The starting design was a 91-residue helical minibinder that lay with its first and third helices against a largely helical surface of a MarR-family DNA-binding transcriptional regulator from Actinomycetes. All structures and outcomes here were computed, with no measured affinities behind them.

Target: MRYASGMTTSAHPHDSERLLDALVQTSFEVIGVVSRVAADNELSLTQLRVLAILRDREPTMSELAEHLGVDRSSVSGLVDRATQRGLVSRVRDTVDRRSARVGLTPAGHELARAGAAAIHAGVAPLLGGLGADDGARLTELLEALLGGRR

Starting design: SKNNNSSYQKAMVRWFKYVYKYVKSRIKELKKKYKSNEKKKKMIKELEKVFKEYKELLKKYEKNPSSIDLMDKLFLLFYKMYKMIREIESS

Here is the predicted structure of the unmutated complex.
């Protein structure tokens, strides 16, 4: 259990700063890809996020606002613009008779699927320098980081 | 929940501040690297204009981090600066 310097530096502040910088730099590359995919489809990044959220659920407006981390009042305009594009529609709640839920149209589903595929394709080259063992290890580390958040 | 929304908003503000620091540092580096290249100096001046707009918008967003419109505008400016930096570095 020895480091090259002969010191016990298992949690060095400089190492933590380098890790944070690497994570932040990686995030710029990923968000650059996501932003490009949104722009190619004439969507804002938040609109693309809405489509991604709606792939597997039909939330109320309040639930959608919670997922996005924004005020309920801000969500109406976002949904209206997506509706004008034919990507989203209001869906009647069969349990709460007059409450509206938000869902993807068939065109919205197709765009969400294509967008996800484009994002995966755009990010893939970022990972291309990693061997299979390194990729698997990185996956484990990232999942640990995400699973520990609360 | 309110705590989850507030935590998300704080994380977004923090991320946009990292973008600010990154671009500021990149502009400084690019100005040094290309100080004798007139074409790239013009490109860097255009980048500085976008960066100034980003800085002002970030100040507004910090005061209203629940605003979708401000957040999306910041993402758009980030993407624009991201592309501009890559263009300046390519050749």
């Amino acid at each position: 259990m020895r480091y090259a310097s002969g010191m016990t530096t298992s949690a060095h502040p400089h190492d933590s700063e380098r890790l944070l910088d690497a994570l932040v730099q990686t995030s710029f590359e990923v968000i650059g890809v996501v932003s490009r995919v949104a722009a190619d489809n004439e969507l804002s990044l938040t609109q693309l996020r809405v489509l991604a959220i709606l792939r597997d659920r039909e939330p109320t407006m309040s639930e959608l606002a919670e997922h996005l981390g924004v005020d309920r009042s801000s969500v109406s305009g976002l949904v209206d613009r997506a509706t004008q594009r034919g990507l989203v529609s209001r869906v009647r709640d069969t349990v709460d008779r007059r409450s509206a839920r938000v869902g993807l149209t068939p065109a919205g589903h197709e765009l969400a699927r294509a967008g996800a595929a484009a994002i995966h394709a755009g990010v893939a080259p970022l990972l291309g320098g990693l061997g299979a063992d390194d990729g698997a290890r990185l996956t484990e580390l990232l999942e640990a980081l995400l699973g520990g958040r609360r | 929940s309110k705590n989850n929304n507030s935590s998300y908003q704080k994380a977004m503000v923090r991320w946009f501040k990292y973008v600010y620091k990154y671009v500021k540092s990149r502009i400084k580096e690019l100005k040094k690297k290309y100080k004798s290249n007139e074409k790239k100096k013009k490109m860097i001046k255009e980048l500085e204009k976008v960066f100034k707009e980003y800085k002002e918008l970030l100040k507004k967003y910090e005061k209203n981090p629940s605003s979708i419109d401000l957040m999306d505008k910041l993402f758009l400016l980030f993407y624009k600066m991201y592309k501009m930096i890559r263009e300046i570095e390519s050749s």

Binder Trp15, Val19, Tyr22 and Phe78 gathered around target Phe28, with Tyr79, Tyr82 and Arg86 following that target helix from Glu29 to Arg36. Elsewhere, binder Asp72 hydrogen-bonded to target Ser44 and Thr46, while binder Tyr8 and Ile68 reached the region around the target's Gly69–Asp71 loop.

The first mutant combined p.Tyr8Phe and p.Ile85Val, and its predicted binding was stronger. Binder Tyr8, in helix 1, had hydrogen-bonded to target Arg49. Phenylalanine packed against that arginine instead and kept the contacts with target Leu68 and Gly69, so the hydroxyl seemed dispensable. Position 85 made no steady contact either way, though its contribution could not be separated out. This became the working design.

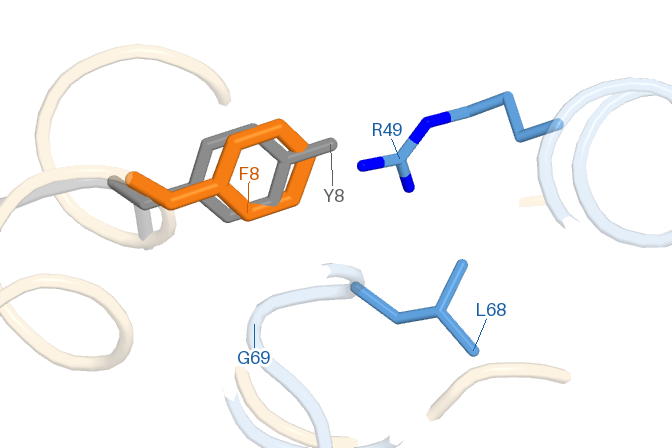
The p.Tyr8Phe site with target Arg49, Leu68 and Gly69; old side chains are gray, new ones orange and target residues blue. Here and below, any dashes link polar atoms that lie close in one sampled model; the text goes by what most predictions agree on, which may be fewer bonds.

Pairing p.Lys28Phe with p.Tyr79Gln was predicted to be very damaging. Binder position 28 stayed clear of the target. In helix 3, Gln79 still met target Ser35 and Arg36, as tyrosine had. The contacts hardly explained the loss, although a flexible amide may cover that surface less well than a ring.

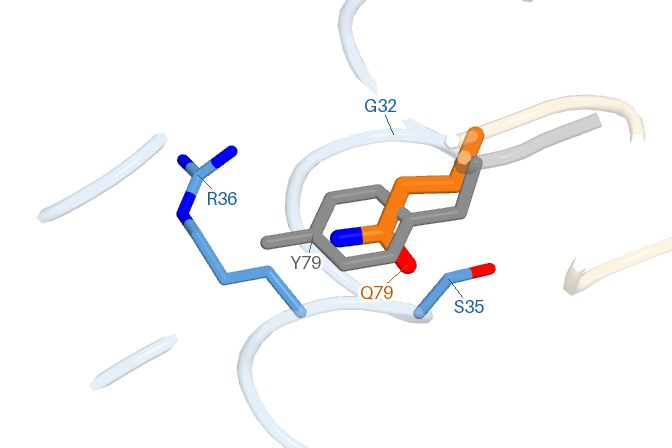
The p.Tyr79Gln substitution beside target Gly32, Ser35 and Arg36.

With p.Tyr18Arg and p.Ile68Tyr, predicted binding was weaker. Binder Arg18 kept the packing on target Leu20 and Val24 but put a charge beside greasy side chains. Binder Tyr68 retained target Thr46, Val70 and Ser74, adding Leu78 and a hydrogen bond to Arg81. Either the charge or the extra bulk might have outweighed those gains.

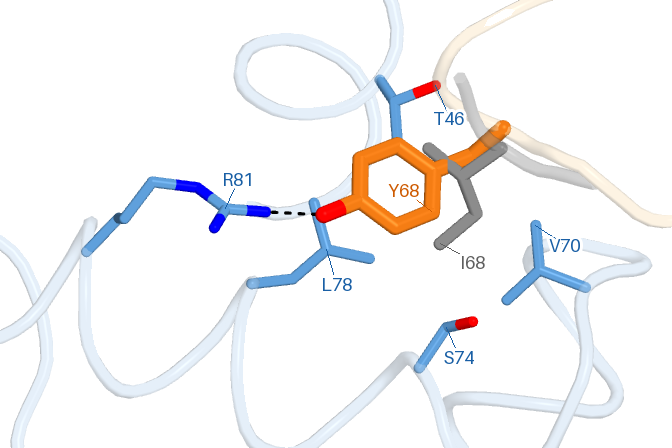
The p.Ile68Tyr substitution among target Thr46, Val70, Ser74, Leu78 and Arg81.

The substitutions p.Glu29Asp and p.Phe78Leu were together predicted to be severely harmful, and the binder could no longer be placed reliably. Its Glu29 had made no steady contact, whereas its Phe78 had rested on target Phe28 and Ile31. Loss of the ring was the likelier cause, though aspartate also suits helices less well than glutamate.

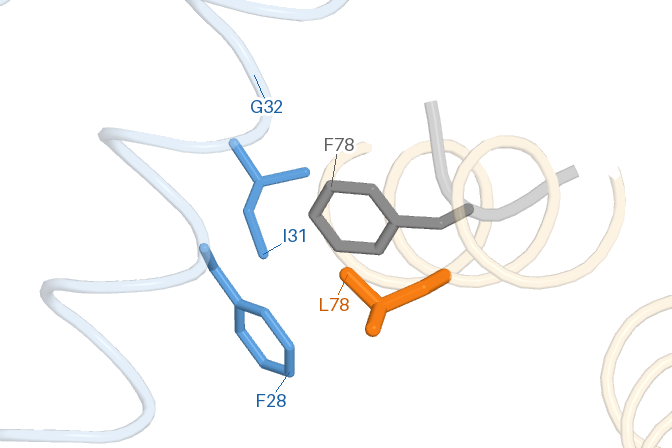
The p.Phe78Leu site with target Phe28, Ile31 and Gly32.

Predicted binding was much weaker for p.Phe78Tyr with p.Tyr79Pro, again with no dependable docking arrangement. Proline lacks the backbone amide hydrogen that a helix needs, and it may have distorted binder helix 3 where it met target Phe28, Ile31, Ser35 and Arg36. The mutant therefore said little about tyrosine at 78.

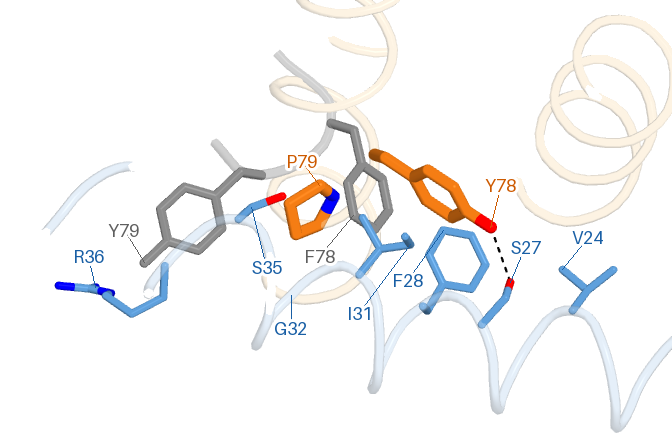
The p.Phe78Tyr and p.Tyr79Pro substitutions near target Phe28, Ile31, Ser35 and Arg36.

Introducing p.Arg26Leu and p.Ile68Val was predicted to be advantageous, and both were carried forward. Binder Val68 kept isoleucine's contacts with target Thr46, Val70 and Ser74 and also reached Leu78, perhaps because a smaller branched side chain could settle closer. Binder Leu26 only grazed target Arg2, where the old arginine had made no steady contact.

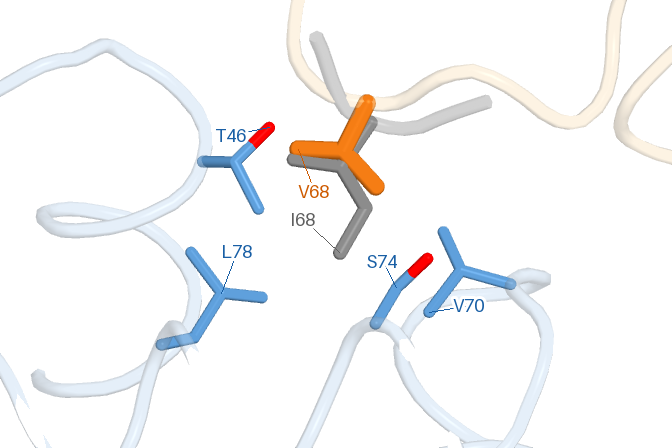
The p.Ile68Val substitution among target Thr46, Val70, Ser74 and Leu78.

A mutant carrying p.Glu29Gly and p.Asp72Ala had far weaker predicted binding and no trustworthy position on the target. Binder Asp72 had hydrogen-bonded to target Ser44 and to both the side chain and backbone of Thr46, which a methyl group cannot do. That probably removed an anchor, although glycine could also have loosened binder helix 1.

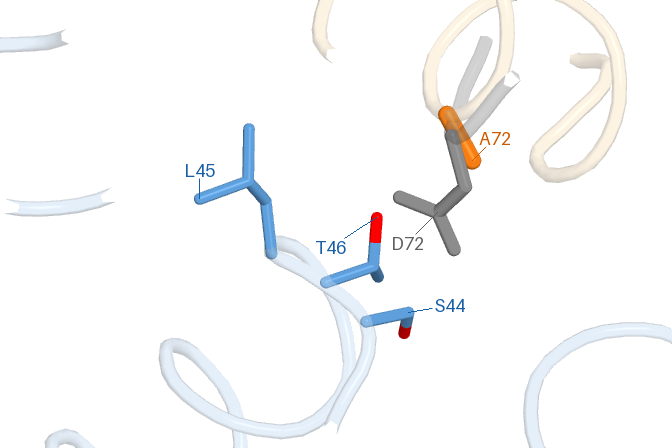
The p.Asp72Ala site with target Ser44, Leu45 and Thr46.

The pair p.Tyr22Ser and p.Leu26Ala was predicted to be tolerated, with little change, and was not kept. In the working design, binder Tyr22 had touched target Gln25, Phe28 and Met1 through Tyr3, hydrogen-bonding to the backbone of that tail. Serine kept only target Phe28, and binder Ala26 lost the glancing contact with target Arg2. The target's N-terminus apparently contributed little.

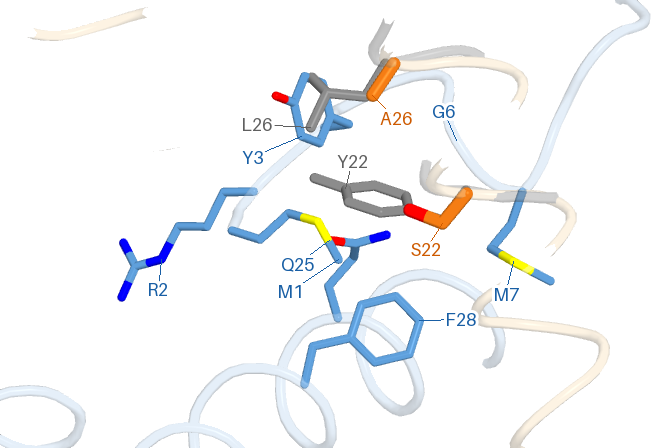
The p.Tyr22Ser and p.Leu26Ala substitutions with target Met1, Arg2, Tyr3, Gln25 and Phe28.

Together, p.Lys33Ser and p.Phe78His were predicted to be highly damaging, leaving the binding geometry uncertain. Removing binder Lys33 from beside target Arg2 should, if anything, have eased repulsion. Suspicion thus fell on binder His78, whose smaller, polar ring is a poor match for target Phe28 and Ile31.

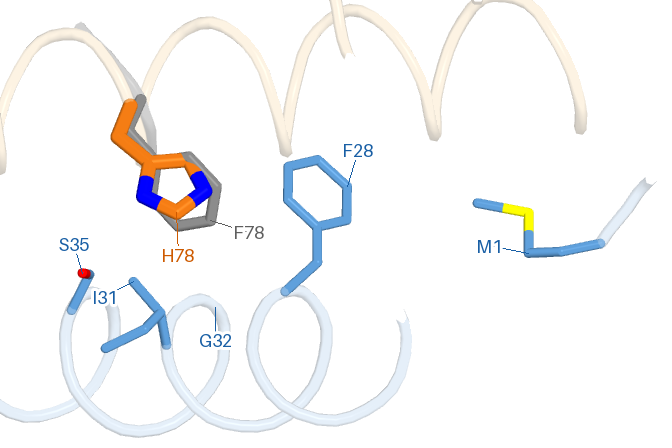
The p.Phe78His site with target Phe28, Ile31, Gly32 and Ser35.

For p.Val23Arg plus p.Tyr79Glu, predicted binding was far weaker. Binder Glu79 formed a salt bridge with target Arg36 and still touched Ser35, but lost tyrosine's packing on Arg36 and Ala39. An exposed ion pair may be a poor trade for a ring. Binder Arg23, which now brushed target Phe28, could also have contributed, and binder Asn5 lost its hold on the target loop.

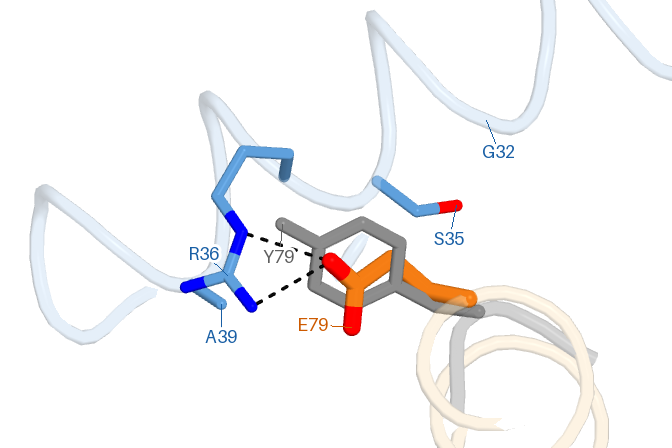
The p.Tyr79Glu substitution beside target Gly32, Ser35, Arg36 and Ala39.

Combining p.Phe8Tyr with p.Phe78Leu was predicted to be harmful. Binder Tyr8 recovered its hydrogen bond to target Arg49, while binder Leu78 kept target Phe28 but lost Ile31. The restored bond did not rescue the mutant, plausibly because leucine covered less of the hydrophobic patch.

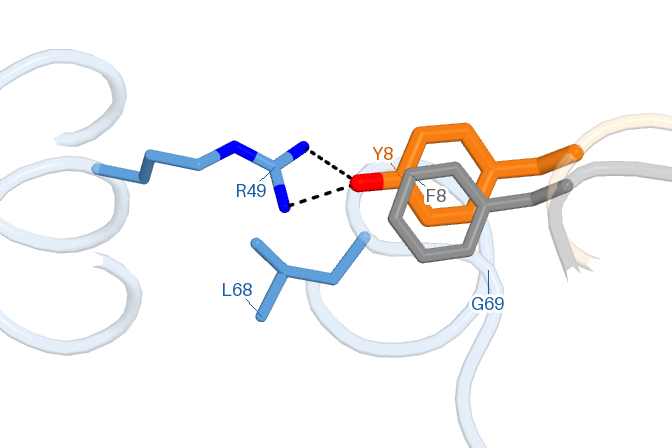
The p.Phe8Tyr substitution with target Arg49, Leu68 and Gly69.

The mutant with p.Tyr22Phe and p.Phe78Gln had much weaker predicted binding, and no convincing complex emerged. Since binder position 22 had accepted serine, its missing hydroxyl was an unlikely culprit. A polar amide at binder position 78, facing target Phe28 and Ile31, was the more plausible one.

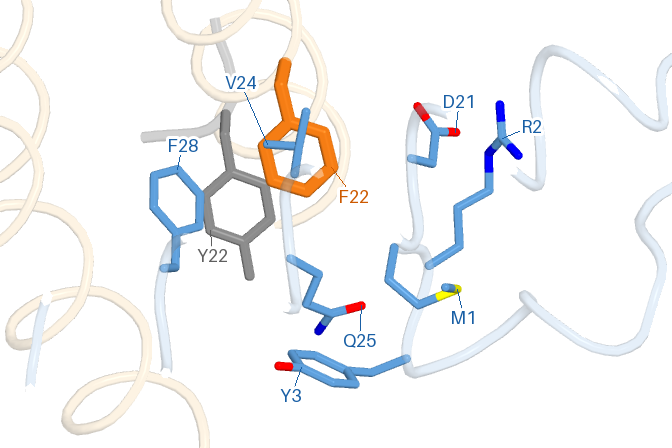
The p.Tyr22Phe site with target Met1, Arg2, Tyr3, Gln25 and Phe28.

Making p.Tyr79Ile and p.Tyr82Arg was predicted to be very harmful. Binder Ile79 touched target Gly32 and Ser35 but no longer Arg36 or Ala39. Binder Arg82 made a salt bridge with target Glu29, giving up tyrosine's packing on Met1, Glu29 and Gly32. Two broad rings had left this target helix, and binder Arg86 now sat near the like-charged target Arg36; either could have hurt.

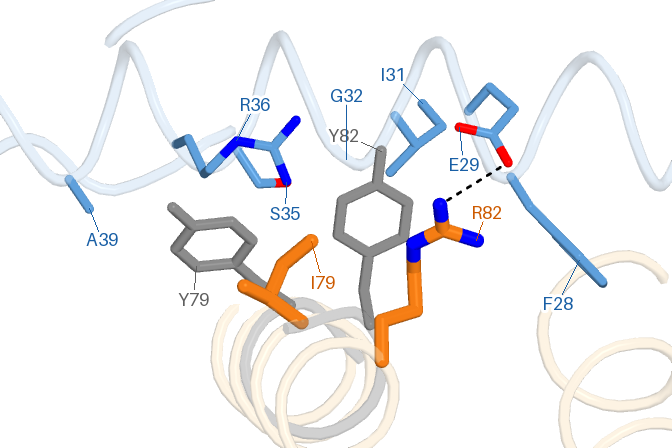
The p.Tyr79Ile and p.Tyr82Arg substitutions along target Glu29, Gly32, Ser35, Arg36 and Ala39.

With p.Val19Ile and p.Phe78Asn, the binder was predicted to bind more weakly. Its Ile19 packed on target Phe28 as valine had, but its Asn78 scarcely reached that ring and lost target Ile31. Binder Val23 and Tyr82 gained contact with target Phe28, perhaps partly compensating for the short, polar replacement.

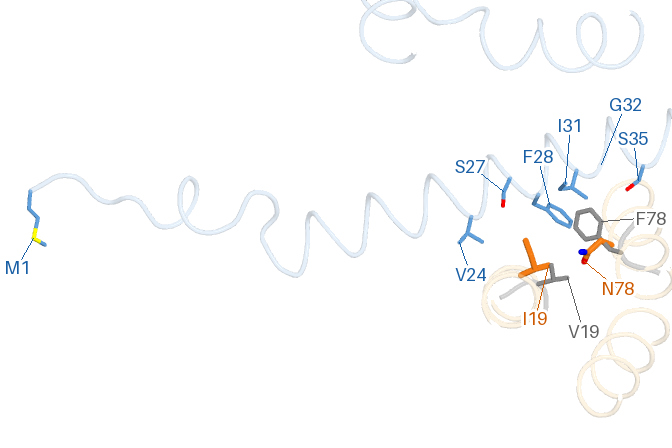
The p.Val19Ile and p.Phe78Asn substitutions around target Phe28 and Ile31.

The combination of p.Val68Ile and p.Phe78Leu was predicted to be strongly damaging. Both binder positions kept their partners, including target Phe28 and Ile31 for Leu78, so their own contacts did not explain the size of the drop. Poorer fit was possible, since binder Trp15 lost target Phe28 and binder Tyr82 lost its hydrogen bond to target Glu29.

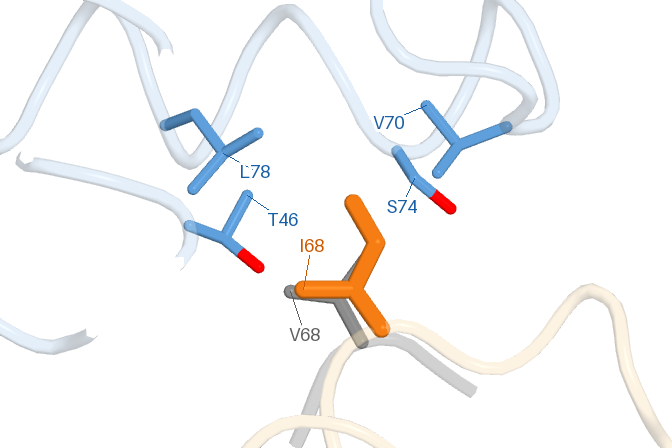
The p.Val68Ile substitution among target Thr46, Val70, Ser74 and Leu78.

Bringing together p.Val19Ile and p.Met71Leu was predicted to be helpful, and this became the working design. Binder Ile19 stayed on target Phe28, while binder Leu71 lightly touched target Arg49 and Val70 as well as methionine's partner, Thr46. Binder Phe78 gained target Gly32, and binder Tyr82 gained target Phe28. Those same contacts of binder Trp15 and Tyr82 were lost again, so they could not alone account for the preceding drop. Snugger hydrophobic packing may explain the gain, but neither substitution was tested alone.

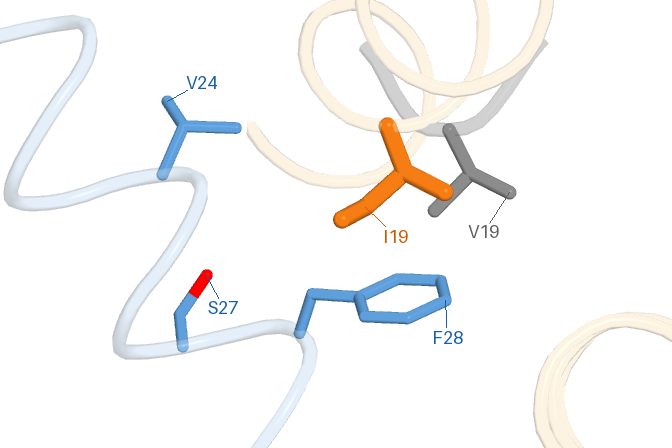
The p.Val19Ile substitution with target Val24, Ser27 and Phe28.

Predicted binding was weaker with p.Asn5Ala and p.Glu29Tyr. Binder Asn5 had only skimmed target Ala65 and Gly69, and binder Glu29 had just reached target Tyr3. Neither replacement made steady contact, and such marginal losses offered no clear explanation.

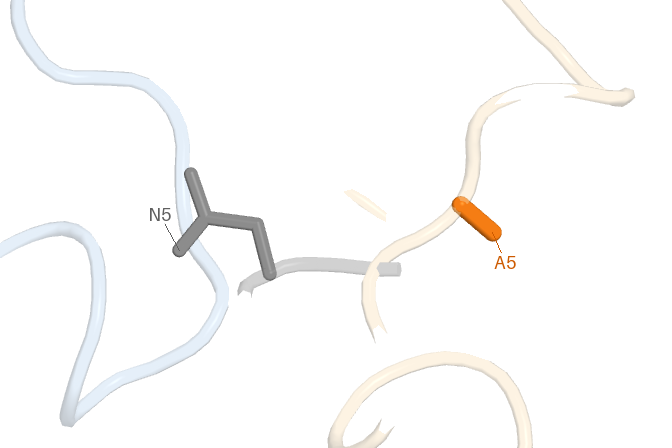
The p.Asn5Ala site, with the old binder laid onto the new pose and no target residue near enough to draw.

Installing p.Trp15His and p.Tyr82His was predicted to be severely damaging. Binder His15 kept target Ile31 but lost tryptophan's packing and hydrogen bond at Ser27. Binder His82 retained target Phe28, Glu29 and Gly32, even adding a hydrogen bond to Glu29, while binder Tyr79 lost target Ala39. The smaller, more polar rings probably buried less surface.

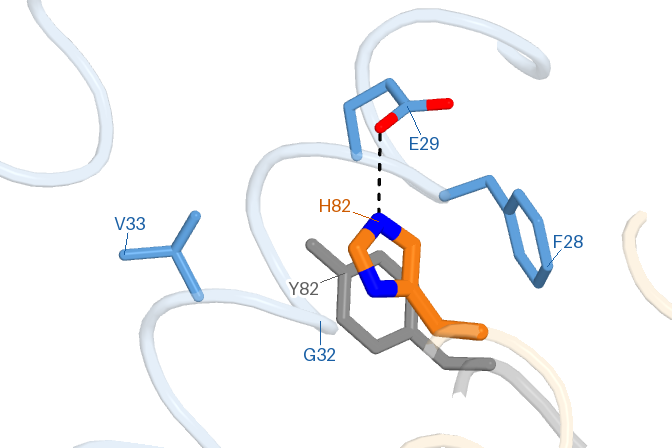
The p.Tyr82His substitution beside target Phe28, Glu29, Gly32 and Val33.

The best design overall carried p.Tyr8Phe, p.Val19Ile, p.Arg26Leu, p.Ile68Val, p.Met71Leu and p.Ile85Val. Its interface was modelled with confidence, and its predicted binding was much stronger than that of the starting design.

Final design: SKNNNSSFQKAMVRWFKYIYKYVKSLIKELKKKYKSNEKKKKMIKELEKVFKEYKELLKKYEKNPSSVDLLDKLFLLFYKMYKMVREIESS

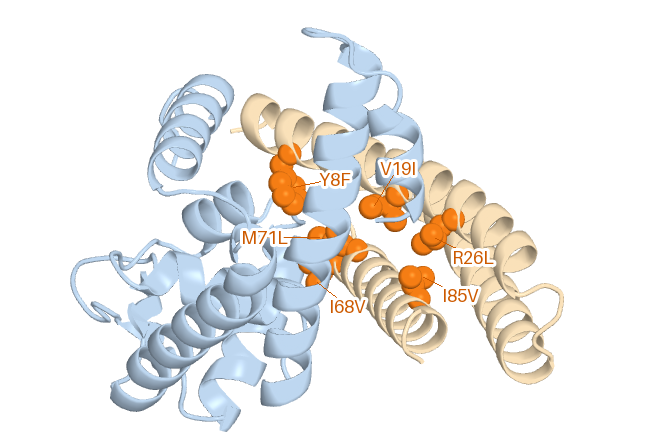
The final complex, with the target pale blue, the binder pale orange and the side chains that differ from the start as orange spheres.

The predictions favored broad hydrophobic and aromatic cover for the target helix running from Ser27 to Ala39. That meant binder Phe78 against target Phe28, Ile31 and Gly32, flanked by binder Trp15, Tyr79 and Tyr82, with Ile19 and Val85 also on target Phe28. They also favored binder Asp72 hydrogen-bonding to target Ser44 and Thr46, a compact Val68 against target Val70, Ser74 and Leu78, a leucine at 71, and Phe8 against target Arg49, Leu68 and Gly69. Contacts with the target's N-terminus appeared optional. Because substitutions always came in pairs, these preferences remained inferences. The changes that the predictions argued against were replacing Phe78, shrinking the flanking rings or trading them for salt bridges, removing the Asp72 carboxylate, and putting proline or glycine into the binding helices.